# Shaping a minibinder against a CHAP domain-containing protein

The target is a CHAP domain-containing protein from Alphaproteobacteria, possibly a single domain of it. The starting site centres on its C-terminal strand, which an 83-residue minibinder meets with its first strand and second helix. All structures here are computed, and every statement about binding is a prediction drawn from them, not a measurement.

Target sequence: MPFARRASGIQIYGDANTWWRQADGRYPRSNSPAPGSVLAMRGYNDPGRGHVAVVTEVVSSRVIRVDHANWLNSGEISVNVPIMDVSPANDWSEVRVWHIPGGHWGGRIYRPHGFIHPFTLHAALS

Starting binder: QSIRLTMTDPKGNTIVITPPADKPPSRSEFRAMFKEARKRAKAAAGSDDDDDFFGDDEGEGSLASQRMRALWKHYRRERAKLQ

Predicted complex (target, then binder):
């Protein structure tokens, strides 16, 4: 996803559903949002699809804002879109995405993998 | 063998830790190493926008603590490969 790469600086290529797996060993992965991190989500009831969104703001313990592309499958870029953690444990395992055209929270509950952080970790033997 | 750990952000700001090869640090010793390395990296970066990378708050839920824990986990993983 070219937008997510440009906005985050994370150098992962290929379909959004592959980003979580590709980050392992290259970029830190966690269940905690941070500005500049990428939320990697599974597709709704479709593990072969995925979506990535760049976190622009952590608003509260359960609300972030993201920038992302092509959420509505129209090639659009959406800016500062609220995403709400609705998981019982507040671990970002279940989220709802603000539906900009309708001005309300989307009804679908998505299941993110988590957050990919734009810091490379490298270890060299010496 | 020693392990040189590097954490780099997209702007090229870098935190570097090289734990002693013959005496692996405890988590608390590693945290102290991280705090010192973070301080050196902040000084080298100057006054730009990298406060988000380094974090100003050292509390349990802070960005700095989150960074330290990520690097600690990476170190333990890499050290385990040497055994």
């Amino acid at each position: 996803m070219p937008f997510a790469r440009r906005a985050s600086g994370i150098q992962i290529y290929g379909d959004a559903n592959t980003w979580w797996r590709q980050a392992d060993g290259r970029y830190p992965r966690s269940n905690s949002p941070a500005p500049g991190s990428v939320l990697a989500m599974r597709g709704y009831n479709d593990p072969g699809r995925g979506h990535v969104a760049v976190v622009t703001e952590v608003v509260s313990s359960r609300v972030i804002r993201v920038d992302h592309a092509n959420w509505l499958n129209s090639g659009e870029i959406s800016v500062n879109v609220p995403i709400m953690d609705v998981s019982p444990a507040n671990d970002w395992s279940e989220v709802r995405v603000w539906h900009i055209p309708g001005g309300h929270w989307g009804g679908r509950i998505y299941r993110p993998h988590g957050f990919i952080h734009p810091f490379t970790l490298h270890a060299a033997l010496s | 063998q020693s392990i040189r750990l590097t954490m780099t952000d997209p702007k090229g700001n870098t935190i570097v830790i090289t734990p002693p090869a013959d005496k692996p640090p405890s988590r608390s010793e590693f945290r102290a190493m991280f705090k010192e390395a973070r301080k050196r990296a902040k000084a080298a970066a100057g006054s730009d926008d990298d406060d988000d990378f380094f974090g100003d708050d050292e509390g349990e839920g802070s960005l700095a603590s989150q960074r330290m824990r990520a690097l600690w986990k990476h170190y333990r993983r890499e050290r385990a490969k040497l055994q």

Binder Ser2, Arg4, Thr6 and Thr8 form backbone hydrogen bonds with target Ser126, Ala124, His122 and Thr120. The intervening target side chains, Phe119, Leu121, Ala123 and Leu125, form a hydrophobic ridge against the binder's second helix. Each trial applies swaps to the current lead, and they are carried forward only if the variant replaces it.

## The paired strand and the helix beside it

Trial 1 swaps Arg77 to Asn and Leu82 to Met, leaving predicted binding about unchanged. The salt bridge from position 77 to target Asp24 disappears, while Met82 keeps the contact with target Leu125. The bridge therefore seems dispensable.

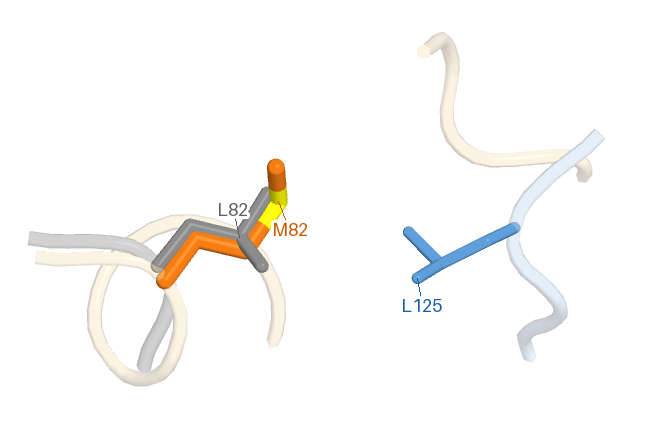
Leu82 to Met beside target Leu125, with the old side chain gray, the new one orange and target residues blue. In every panel, a dashed line is a polar contact in that particular model; the description keeps to bonds found in a majority of the models.

In trial 2, the expected effect on affinity of Ile3 to Phe and Asp9 to Gly is beneficial. Phe3 rests against target Ala123 and Leu125, which isoleucine only grazes, while Gly9 largely releases target Phe119 and binder Ala70 takes it up. Fuller coverage of the ridge may explain the gain, and this variant becomes the current lead.

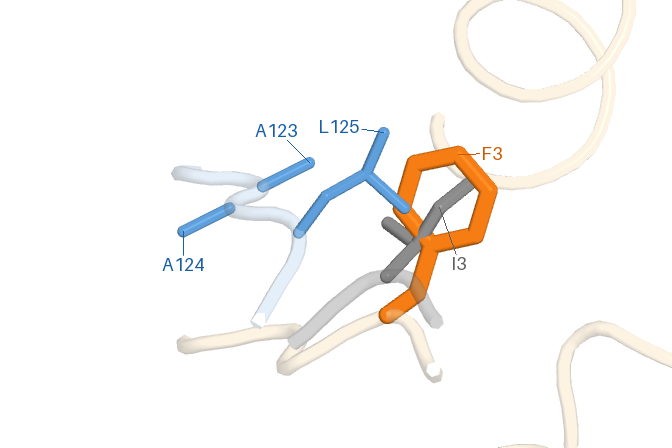
Ile3 to Phe beside target Ala123, Ala124 and Leu125.

If Thr6 to Pro and His74 to Leu (trial 3) are tested, they should fall far behind the current lead. No reliable complex emerges. Proline lacks an amide hydrogen and plausibly disrupts pairing with target His122, although replacing His74 against target Leu121 may also matter.

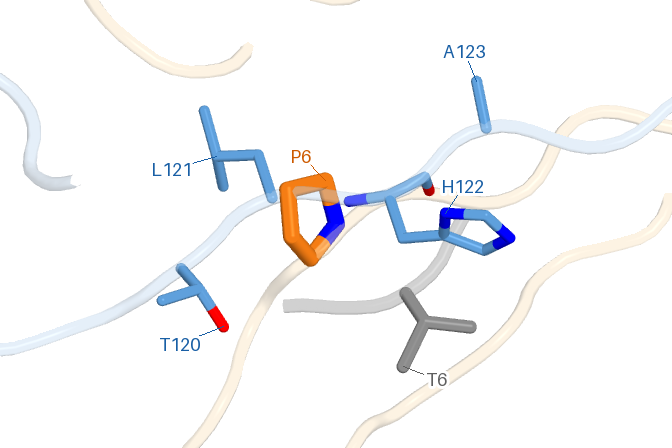
Thr6 to Pro, overlaid on the earlier pose, with target Thr120 through Ala123.

Carrying Phe53 to Met, Leu71 to Phe and Glu78 to Arg (trial 4), the binder is predicted to be greatly impaired. In the current lead these positions meet target Phe119, Leu121 (marginally) and Ala123. The variant cannot be placed with confidence, so its contacts offer no explanation.

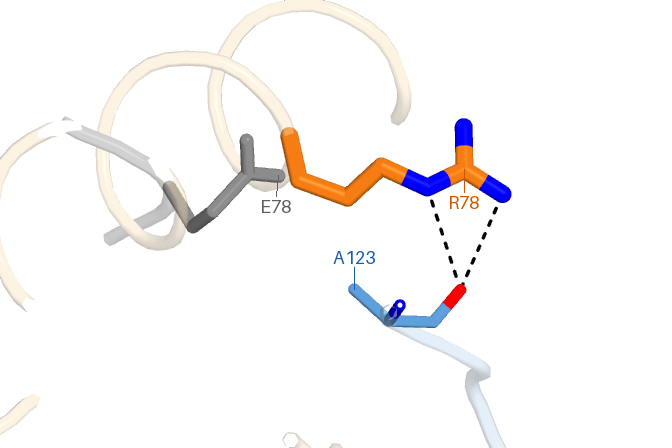
Glu78 to Arg beside target Ala123.

In trial 5, the computed effect on affinity of Phe3 to Ile and Phe53 to Trp is detrimental. Trp53 still meets target Phe119, but Ile3 only skims target Ala123 and Leu125, and binder Leu5 and Pro10 lose their packing on target Ala123 and Pro118. A looser strand is one possible cause.

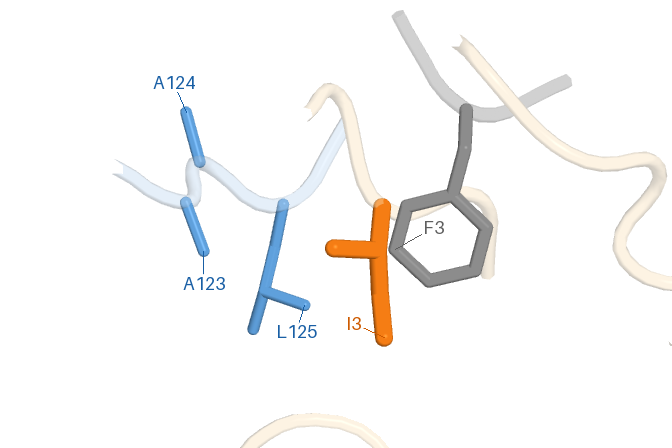
Phe3 to Ile beside target Ala123, Ala124 and Leu125.

If tested, Arg67 to Gln with Leu82 to Met (trial 6) should trail the current lead badly. The original residues lie on target Phe119 and Leu125, and the variant has no dependable placement. Since Met82 is tolerated in trial 1, suspicion falls on Gln67, though neither swap is tried alone.

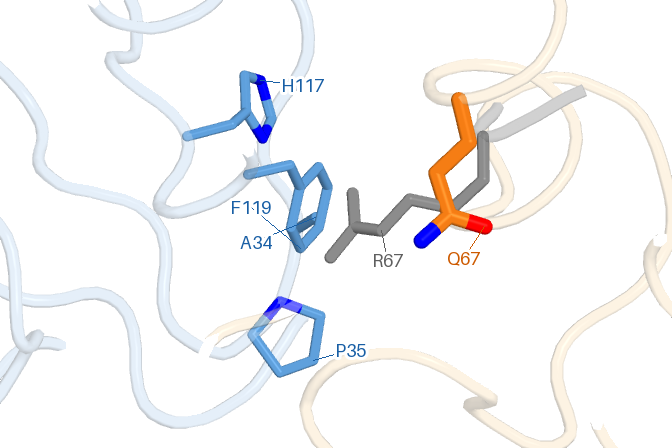
Arg67 to Gln with target Ala34, Pro35, His117 and Phe119.

## Side chains along the first strand

Carrying Arg4 to Gln, Leu5 to Glu and Phe53 to Ile (trial 7), the binder is impaired in modelled binding. Gln4 preserves the backbone bond to target Ala124, but Glu5 scarcely reaches target Ala123 and Ile53 leaves target Phe119. Either loss of nonpolar packing could be responsible.

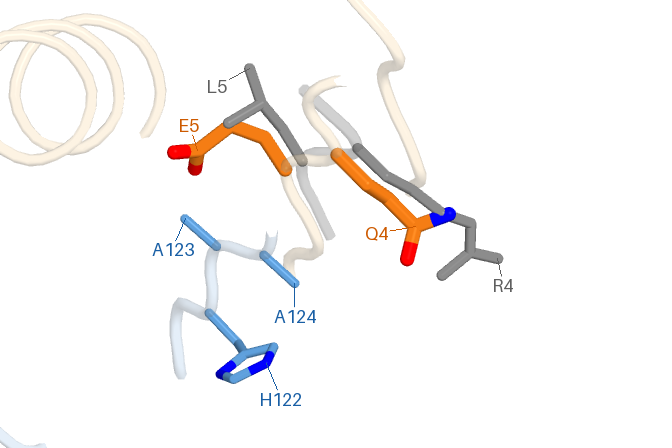
Arg4 to Gln and Leu5 to Glu beside target His122, Ala123 and Ala124.

In trial 8, Phe3 to Leu and Leu5 to Val have a detrimental predicted effect on affinity. Val5 retains target Ala123, whereas Leu3 makes only glancing contact with target Ala123 and Leu125. Binder Pro10 also moves from target Pro118 to Tyr27. Together, the smaller side chains may cover the ridge less well.

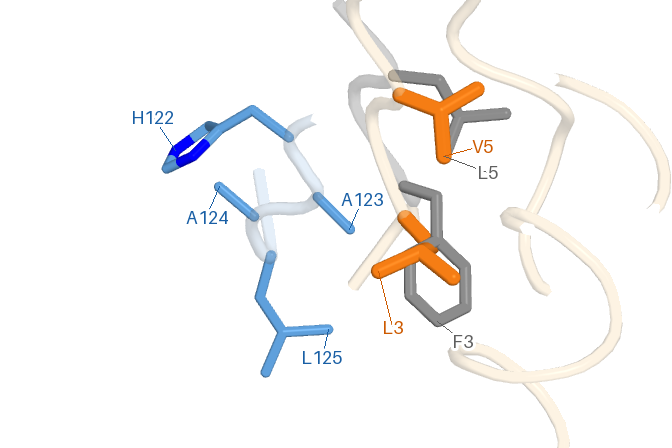
Phe3 to Leu and Leu5 to Val beside target His122 through Leu125.

A test of Met7 to Val and Thr8 to Tyr (trial 9) should put them far behind the current lead. Met7 spans target Phe119 and Leu121, and Thr8 pairs with target Thr120. Valine may be too short for that span, but without a trustworthy model this remains conjecture.

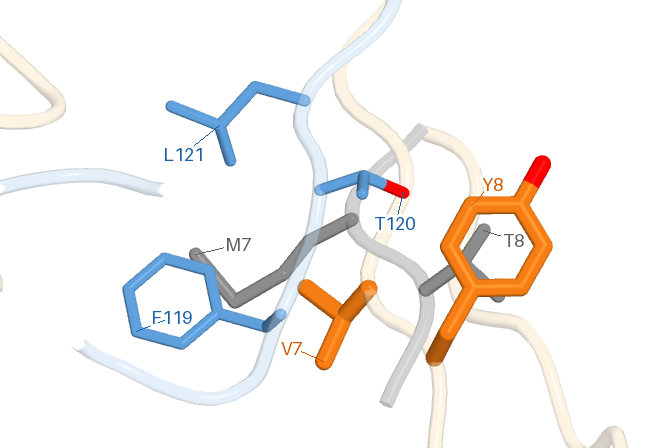
Met7 to Val and Thr8 to Tyr, overlaid on the earlier pose, with target Phe119, Thr120 and Leu121.

## Around target Phe119 and Leu121

Carrying Phe53 to Leu and Arg67 to Glu (trial 10), the binder is expected to bind much more weakly. Leu53 loses target Phe119, while Glu67 still touches the ring but reverses the charge beside it. An aromatic face generally suits arginine better than a carboxylate, so both swaps could contribute.

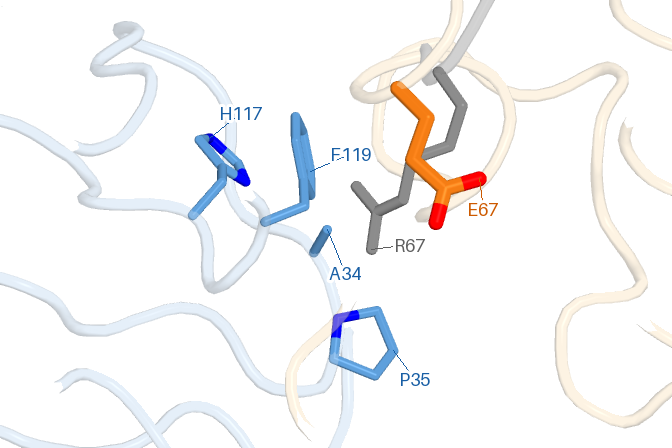
Arg67 to Glu with target Ala34, Pro35, His117 and Phe119.

In trial 11, the predicted effect on affinity of Gln1 to Asn and Phe53 to Gln is strongly detrimental. Position 1 still brushes target Ser126 and position 53 still meets target Phe119, so the contacts do not explain the drop. A polar amide may be a poorer partner for the ring.

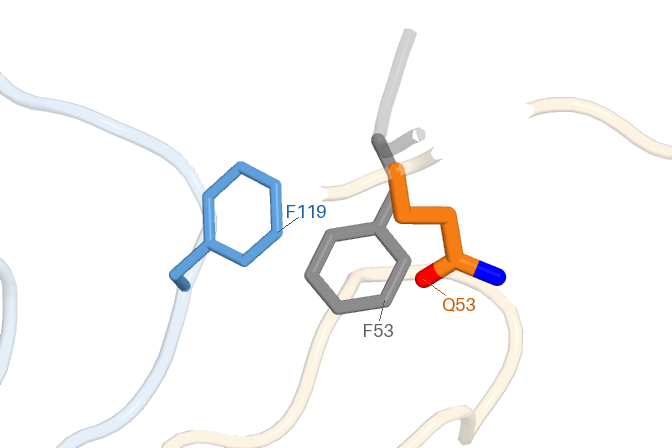
Phe53 to Gln beside target Phe119.

If Asp52 to Glu and His74 to Phe (trial 12) are tested, they should come out roughly level with the current lead. Glu52 settles onto target Pro35, and Phe74 extends the contact with target Leu121 to His122 and Ala123. The added packing brings no evident benefit.

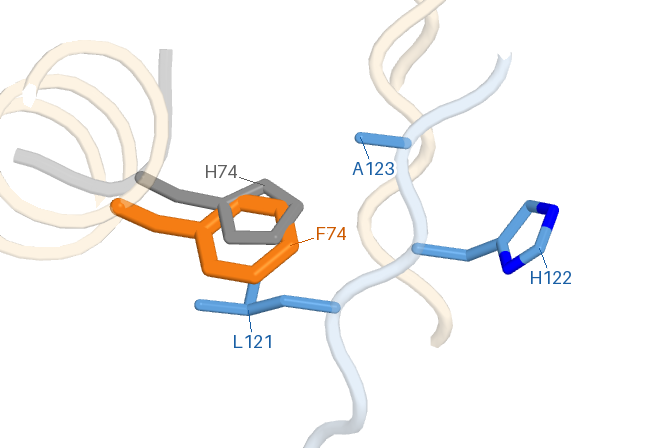
His74 to Phe beside target Leu121, His122 and Ala123.

Carrying Gly9 to Phe and Arg67 to Phe (trial 13), the binder is severely impaired in predicted binding. Both positions border target Phe119 in the current lead. Two new rings might crowd it, although the modelled arrangement is too uncertain to show this.

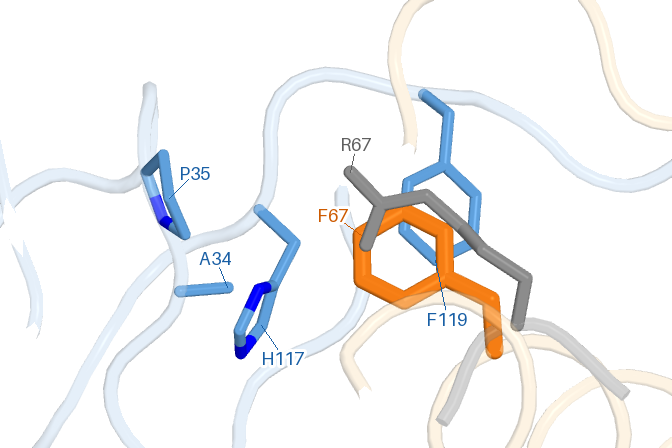
Arg67 to Phe, overlaid on the earlier pose, with target Ala34, Pro35, His117 and Phe119.

## The second helix and the ends of the strand

In trial 14, the computed effect on affinity of Leu63 to Ala and Gln66 to Phe is beneficial. Both old side chains only graze the target near Ala34. The binder now shifts: Phe66 lies against target Ala7, Val54, Val55, Thr56 and Asp67, and Ala63 forms a backbone hydrogen bond with target Arg6. That arginine also gains a salt bridge to binder Asp57 and a hydrogen bond to binder Glu60. The ring plausibly anchors the helix on a largely nonpolar patch, with alanine perhaps making room. This variant becomes the current lead.

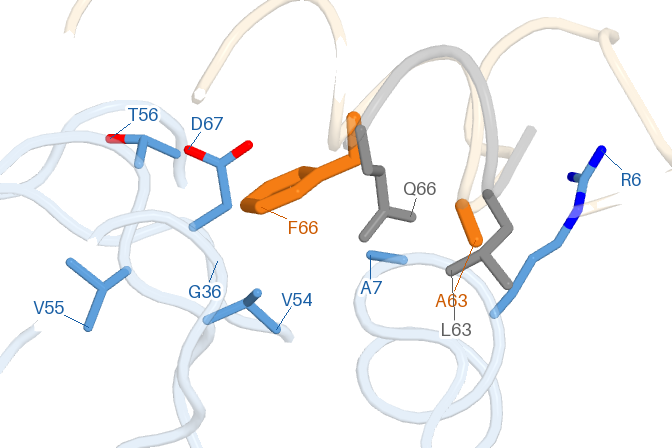
Leu63 to Ala and Gln66 to Phe with target Arg6, Ala7, Gly36, Val54 through Thr56, and Asp67.

If tested, Phe3 to Met with Leu82 to Gln (trial 15) should finish far behind the current lead. Both positions keep their target partners, Ala123 and Leu125 for Met3 and Leu125 for Gln82, but binder Leu71 and His74 lose target Leu121 and Pro35. A polar glutamine against leucine may unsettle the helix, though the swaps cannot be separated.

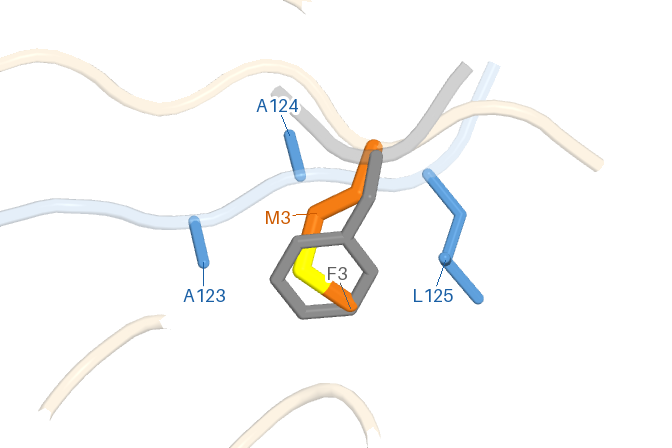
Phe3 to Met beside target Ala123, Ala124 and Leu125.

Carrying Phe3 to Ile and Ala70 to Met (trial 16), the binder is improved in predicted binding and becomes the current lead. Where alanine meets only target Pro35, methionine also reaches target Thr56 and Phe119, linking the new patch to the ridge. Ile3 again makes little contact, so Met70 is the likelier source of the gain, and Phe3 appears dispensable here.

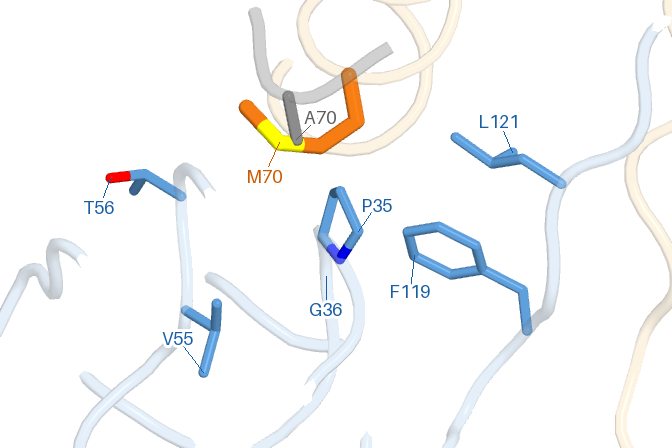
Ala70 to Met with target Pro35, Gly36, Val55, Thr56, Phe119 and Leu121.

In trial 17, Pro10 to Ala, Lys73 to Gln and Glu78 to Lys have a beneficial expected effect on affinity. Ala10 keeps target Tyr27 and adds a backbone hydrogen bond to target Pro118, plausibly through the amide hydrogen that proline lacks. Gln73 bonds to the backbone of target Thr56, which lysine hardly reaches, and Lys78 stays on target Ala123. The new bonds may outweigh binder Phe53 leaving target Phe119, and all three swaps are kept.

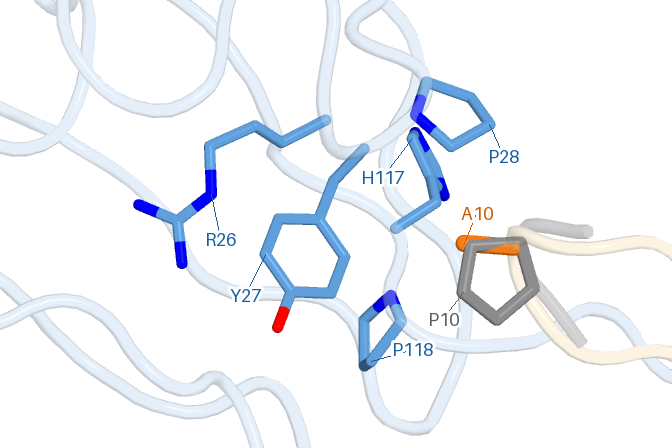
Pro10 to Ala with target Arg26, Tyr27, Pro28, His117 and Pro118.

## The interface as a whole

The trial 17 design is the best overall, with predicted binding far better than at the start. It carries Asp9 to Gly, Pro10 to Ala, Leu63 to Ala, Gln66 to Phe, Ala70 to Met, Lys73 to Gln and Glu78 to Lys, while position 3 has returned to isoleucine.

Final binder: QSIRLTMTGAKGNTIVITPPADKPPSRSEFRAMFKEARKRAKAAAGSDDDDDFFGDDEGEGSAASFRMRMLWQHYRRKRAKLQ

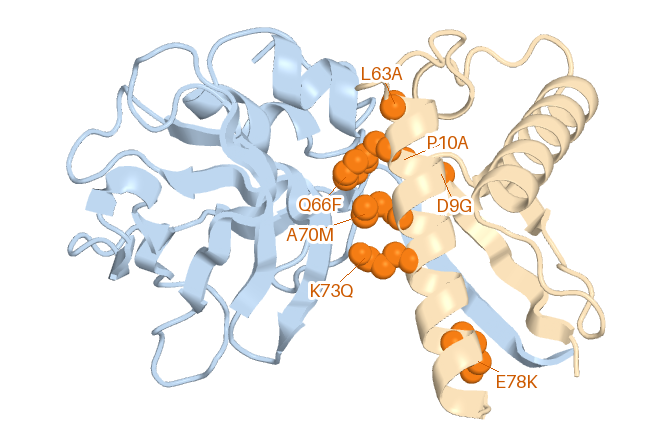
The final complex, with the target pale blue, the binder pale orange and side chains that differ from the start as orange spheres.

Because no swap is tried alone, preferences at single positions are inferences. The predictions favor a binder strand paired with the target through the backbones of positions 2, 4, 6, 8 and 10, with nonpolar Leu5, Met7 and Leu82 covering the ridge. On the binder's helix they favor a small residue at 63, an aromatic ring at 66 against target Ala7 and Val54, arginine at 67 on target Phe119, a long nonpolar side chain at 70, and a hydrogen-bonding amide at 73. Position 74 accepts histidine or phenylalanine, and the value of a ring at position 3 seems to depend on context.

The predictions disfavor proline within the paired strand, polar residues at binder positions 5 and 82, and bulky rings at 8 and 9. Every variant replacing binder Arg67 or Phe53 is also predicted to bind worse, so both are best retained, even though Phe53 no longer rests on target Phe119 in the final model.